Side-chain replacements in a minibinder against MutS

The target is the DNA mismatch repair protein MutS from Bacteroidota, possibly a single domain of it.

Target sequence: MAKLKLDLHEIFNKSKELERSLNEIFQEAIDCKIDTIEIIHGKGTGQLKKRVLRFLQQPDIKNKYHRIDKDSKNFGRLFVYFKF

Starting binder, 93 residues: SSEFVERILKILEEQIEELSKKPDEQIPDMIKLYEKIEKEEDPLKQLTLIARLIVQMLNLADDRKDNEVENILDKAFEEVLKEYEKEKKRRQQ

The predicted pose of the binder on its target:
Amino acid sequence: MAKLKLDLHEIFNKSKELERSLNEIFQEAIDCKIDTIEIIHGKGTGQLKKRVLRFLQQPDIKNKYHRIDKDSKNFGRLFVYFKF
Amino acid sequence: SSEFVERILKILEEQIEELSKKPDEQIPDMIKLYEKIEKEEDPLKQLTLIARLIVQMLNLADDRKDNEVENILDKAFEEVLKEYEKEKKRRQQ
């Protein structure tokens, strides 16, 4: 099962860098028909998680994936699943 | 609806003006997107662009820790997502 991994720990919480990284990983998944993205946002203050969730709720982004799994055993990451 | 979009755009214009009090390289991009929204004739596409603009504005507000702008925009975002789903259902019927 193919999976892409985006680790946001290595990116500062600057809106421009975050948005670019999220758009790029989504485009790669779609172009290569990879059915899962793992997004590692960390546990910290929850600021990165909040920004990632807002990105995912945008209608044009939400229309591209099937569902999200917020890992109840690891709060520092979430998974995005596609159906191709 | 046209009335919903007019109300939301007024809120966004006011918050762009507030955010513009401090320079940022993202402000011109926000203004260009606002202008694109005004020209968009397809209601679903228009609401999609509005949601995109609000997220960009929220990210800048978060960078600055501007709680007042963030609270206003979070509420607007929720309203836009709700309106999008209503318009989407109308098109499916």

All structures and binding outcomes here are computed predictions, not measurements.

Step 1. What would you expect Y34F/L58A to do to binding strength?

Prediction: Probably weaken it greatly. Binder L58, in helix 3, rests against target R54, while Y34, in helix 2, has no lasting target contact. The variant has no reliable placement on the target, and either replacement could be responsible.

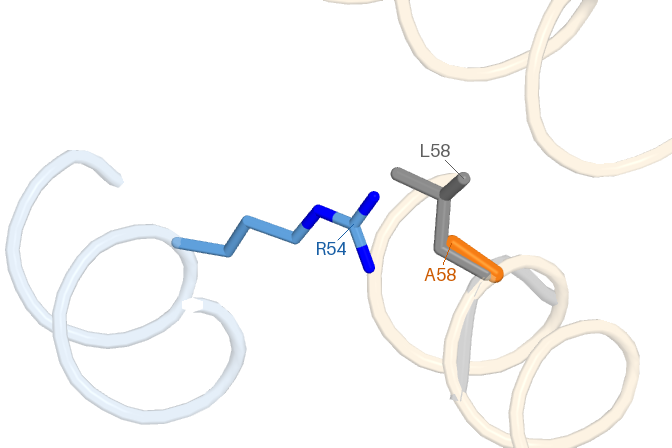
L58A overlaid on the earlier pose beside target R54, with old side chains gray, new ones orange and target residues blue. The close-ups each come from a single predicted structure, whose polar contacts are dashed; the text counts only contacts that most of the models share.

Step 2. Does S1M/L58A show enhanced affinity over the starting design?

Prediction: Yes, enhanced. Binder position 1, at the chain's tip, stays off the interface. A58 still meets target R54, and binder N59 gains hydrogen bonds with target R51 and R54, although binder D62 loses its salt bridge to R54. Alanine may allow a closer fit, but its effect is not isolated. Both replacements are carried forward, and Y34F now looks the likelier problem in step 1.

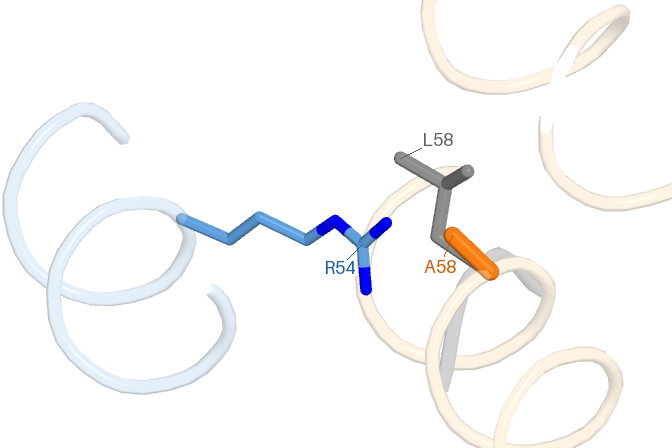
L58A beside target R54.

Step 3. Does D62Y/D63Q compromise recognition of the target?

Prediction: Yes, severely. In helix 3, binder D62 forms salt bridges with target K50 and R51, while D63 pairs with R51 and hydrogen-bonds to target S15. With both charges gone and larger side chains in place, no convincing complex emerges.

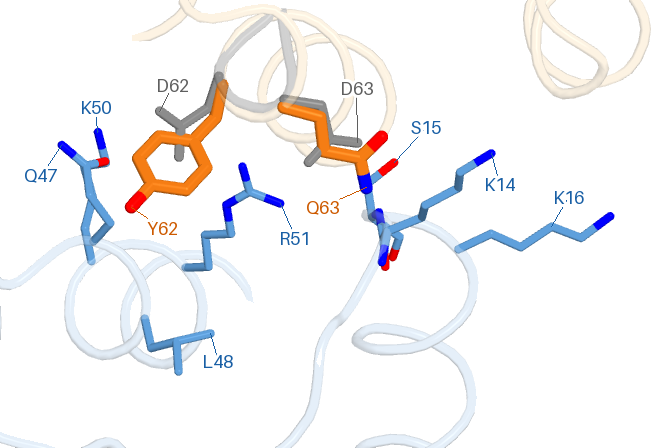
D62Y/D63Q overlaid on the earlier pose, near target S15, K50 and R51.

Step 4. Is binding lost with D29N/D63E?

Prediction: Yes, it declines sharply, leaving no dependable pose. Binder D29, in helix 2, only grazes target K16. E63 keeps the negative charge but is longer, so it may fit poorly between target S15 and R51. The loss of charge at 29 could also contribute.

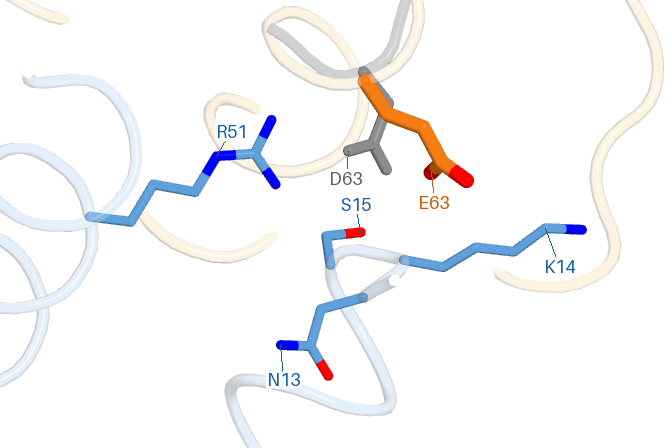
D63E overlaid on the earlier pose, near target S15 and R51.

Step 5. In the model, does A58V tighten or loosen the complex?

Prediction: It loosens it greatly. Binder A58 sits against target R54, but the valine variant finds no reliable pose. Size alone cannot explain this, since the larger leucine was accommodated. Valine branches right beside the backbone, which may crowd this spot or destabilize the helix.

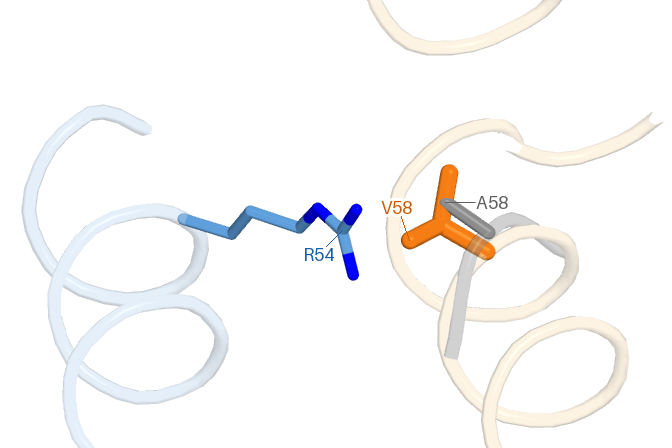
A58V overlaid on the earlier pose, beside target R54.

Step 6. Does D29V/N59R favor binding or disfavor it?

Prediction: Strongly disfavors it, and the placement becomes uncertain. Binder N59, in helix 3, hydrogen-bonds with target R51 and R54, so a long, positive arginine there plausibly meets crowding and repulsion. However, D29V also removes a negative charge near target K16, and the effects cannot be separated.

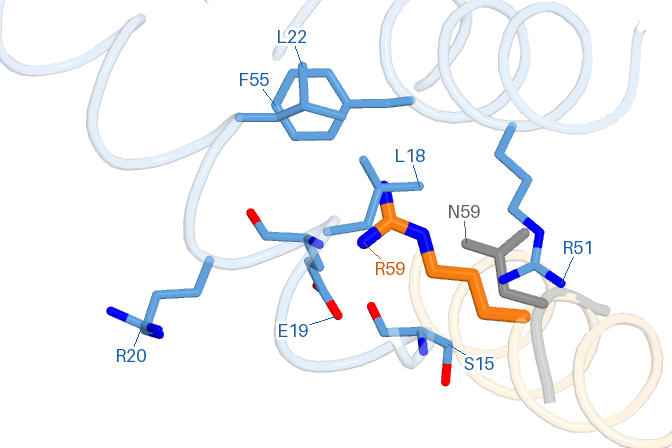
N59R overlaid on the earlier pose, near target S15, E19 and R51.

Step 7. What would you expect D74E/L81V to do to binding strength?

Prediction: Probably nothing. In helix 4, binder E74 preserves the salt bridge to target R54. V81 only brushes target Q57, whereas leucine lay against both Q57 and P59. New contacts from binder F77 to target Q58 and binder K88 to target N63 may compensate. Neither replacement is kept.

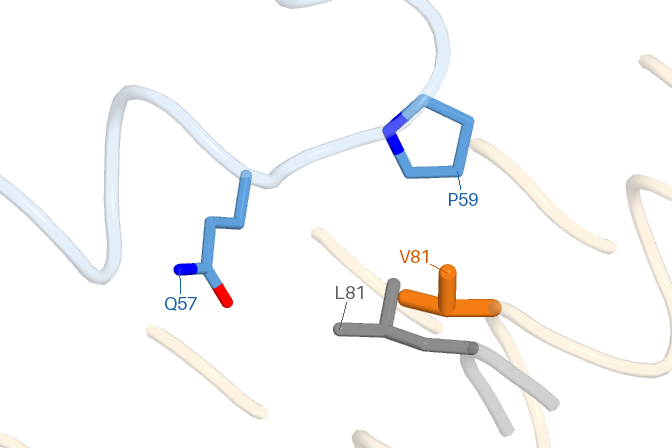
L81V near target Q57 and P59.

Step 8. Does R52L/A58W show enhanced affinity over the best design so far?

Prediction: No, greatly diminished, with no trustworthy pose. Leucine cannot reproduce the salt bridge from binder R52, in helix 3, to target D60. Tryptophan adds a large ring where alanine meets target R54. Either change could be enough.

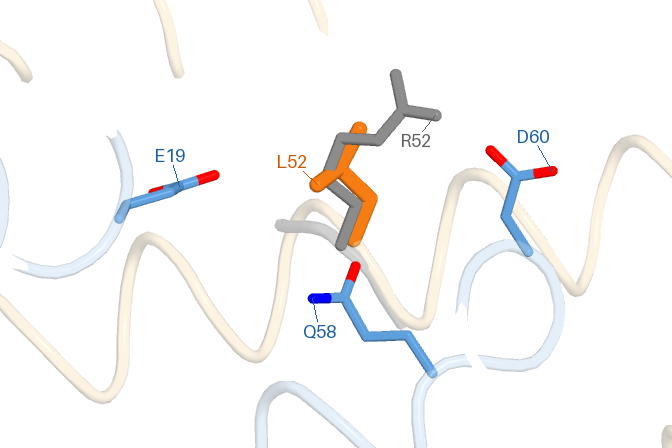
R52L near target E19, Q58 and D60.

Step 9. Does Q56N compromise recognition of the target?

Prediction: No, it is about the same. Binder position 56, in helix 3, makes only glancing contact with target E19 with either amide, which may explain the tolerance. Target K50 switches its salt bridge from binder D62 to D74. The replacement is not kept.

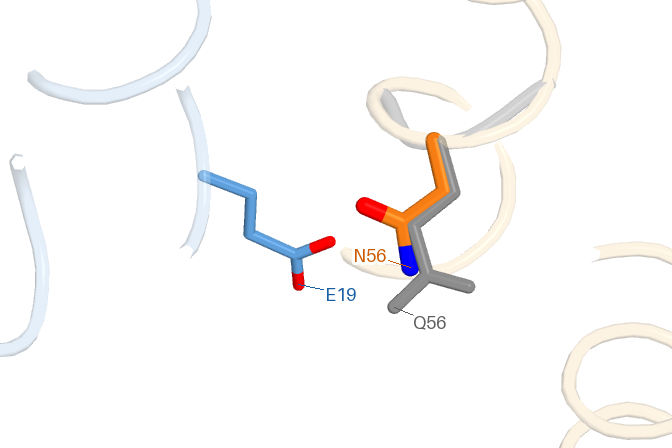
Q56N beside target E19.

Step 10. Is binding lost with Q26D/E70R?

Prediction: Yes, it declines. Binder D26, in helix 2, gains a salt bridge to target K16, which glutamine only skimmed. In helix 4, however, binder E70 had paired with target K50 and R54, and arginine instead puts a like charge beside K50. That repulsion plausibly outweighs the gain, though it is not tested alone.

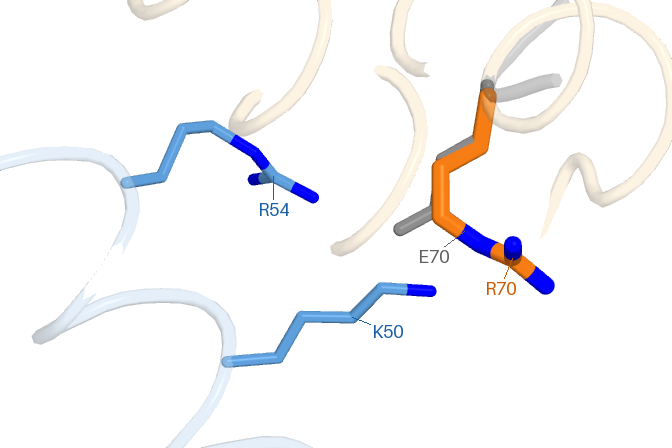
E70R near target K50 and R54.

Step 11. In the model, does Q26V tighten or loosen the complex?

Prediction: It loosens it. Binder Q26 lightly touches target S15 and K16. Valine nestles against K16, but its side chain cannot hydrogen-bond, which may suit this polar patch poorly. Elsewhere, binder N59 loses its backbone hydrogen bond with target R51, and binder L81 parts from target Q57.

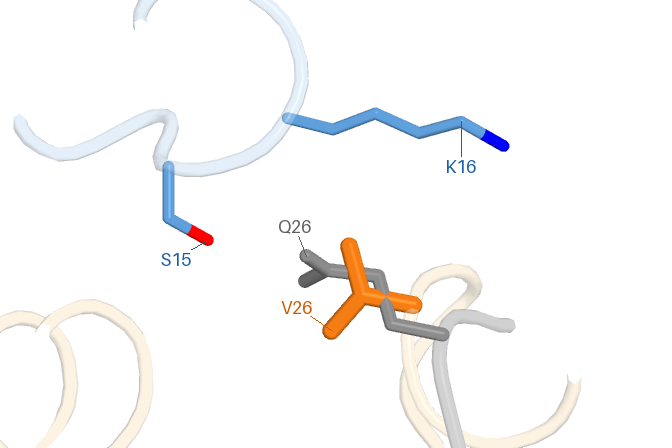
Q26V near target S15 and K16.

Step 12. Does D62H favor binding or disfavor it?

Prediction: Strongly disfavors it. Binder H62 still lies against target Q47 and R51, but the salt bridges to target K50 and R51 disappear. The pose shifts, and binder N59 loses its hold on R51. Lost charge or the ring's bulk could be the cause.

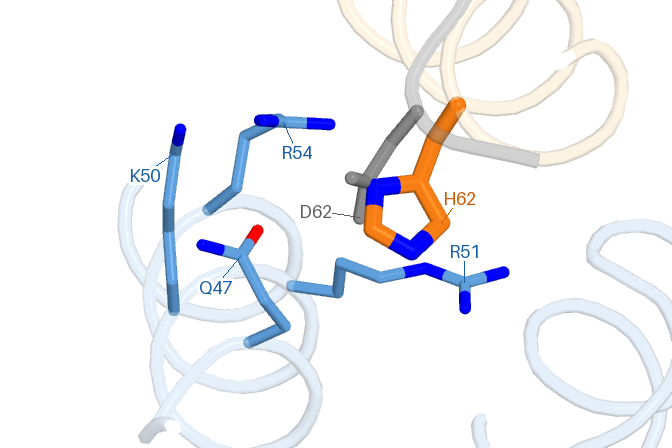
D62H among target Q47, K50, R51 and R54.

Step 13. What would you expect D62A to do to binding strength?

Prediction: Probably strengthen it. Alanine gives up the same salt bridges and hardly reaches target Q47 and R51. Meanwhile, binder D74 pairs with target K50, binder E25 pairs with target K16, and binder D63 settles against target S15. Since the charge proves dispensable, bulk is the likelier problem with histidine. D62A is carried forward.

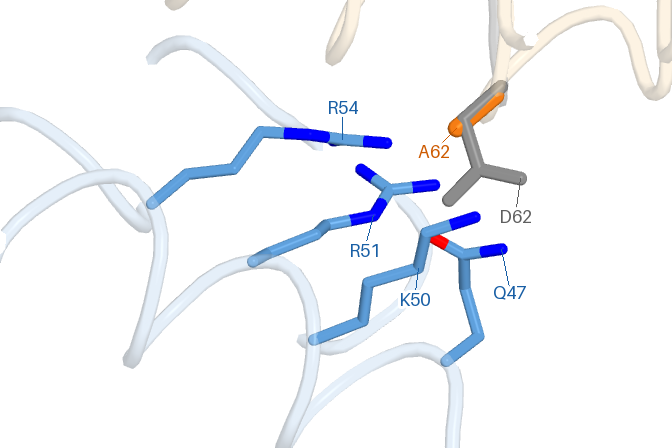
D62A among target Q47, K50, R51 and R54.

Step 14. Does A51K/L81V show enhanced affinity over the best design so far?

Prediction: No, greatly diminished, and no dependable complex forms. Binder A51, in helix 3, just reaches target P59, which binder L81 also covers. L81V was tolerated in step 7, in a different background, so suspicion falls on the long, charged lysine beside this nonpolar proline.

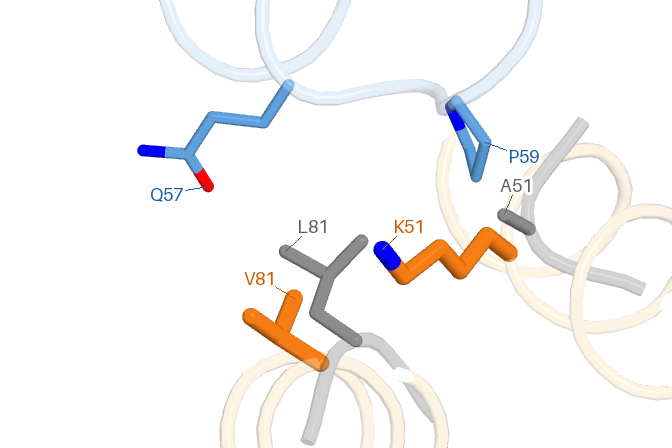
A51K/L81V overlaid on the earlier pose, near target Q57 and P59.

Step 15. Does Y84V compromise recognition of the target?

Prediction: No, it is essentially unaffected. In helix 4, binder V84 rests on target P59 as tyrosine did, and binder A51 now sits against the proline too. A nonpolar contact seems sufficient here without an aromatic ring. The replacement is not kept.

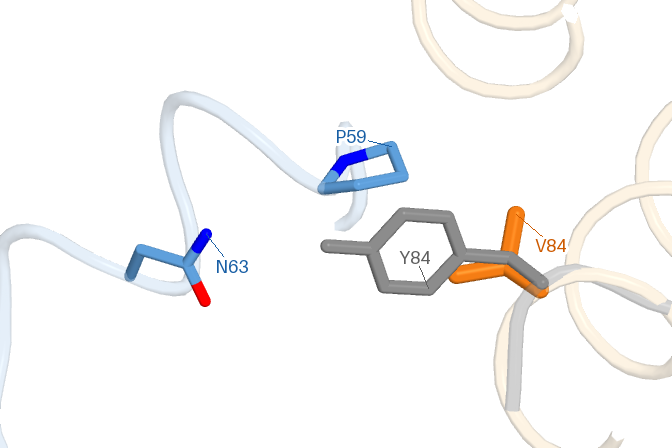
Y84V near target P59 and N63.

Step 16. Is binding lost with E25Y/A62I?

Prediction: Yes, it declines sharply. In a binder loop, Y25 leans on target K16 but loses glutamate's salt bridge. I62 presses more fully on target Q47 and R51, while hydrogen bonds vanish from binder Q26 and D63 to target S15, and from binder N59 to target R54. Crowding at 62 would fit the earlier steps, but E25Y may share the blame.

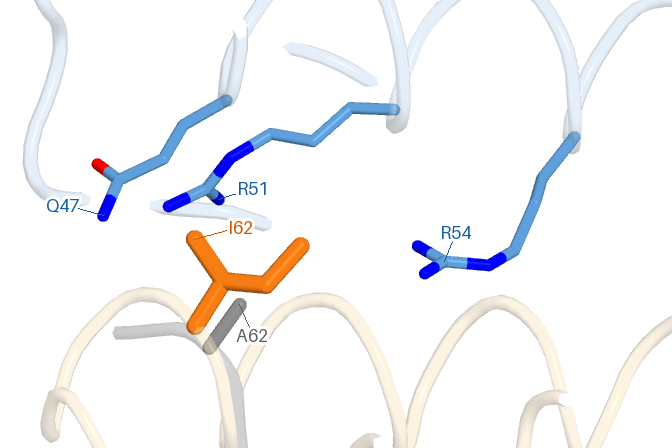
A62I near target Q47, R51 and R54.

The best design overall comes from step 13. It carries S1M/L58A/D62A and is predicted to bind far better than the starting design.

Final binder: MSEFVERILKILEEQIEELSKKPDEQIPDMIKLYEKIEKEEDPLKQLTLIARLIVQMANLAADRKDNEVENILDKAFEEVLKEYEKEKKRRQQ

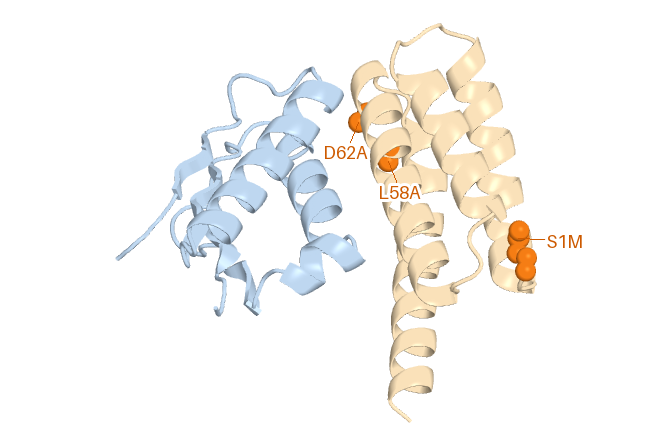
The final complex, with the target pale blue, the binder pale orange and side chains that differ from the start as orange spheres.

The predictions favor a binder that meets the target's positive K50, R51 and R54 with acidic side chains at 63, 70 and 74 and a compact hydrogen-bonding asparagine at 59. Binder E25 and Q26 serve target K16 and S15, and binder R52 pairs with target D60. Nonpolar binder V55, F77, L81 and Y84 cover the target surface from R54 to P59, with some latitude at 81 and 84.

Alanine is the favored residue among those tried at binder positions 58 and 62, even at the cost of salt bridges at 62. The predictions argue against valine at 26 or 58 and bulky side chains at 62. Less certainly, because these came in paired replacements, they argue against positive charge at 51, 59 or 70, a longer side chain at 63, and giving up E25, Y34 or R52.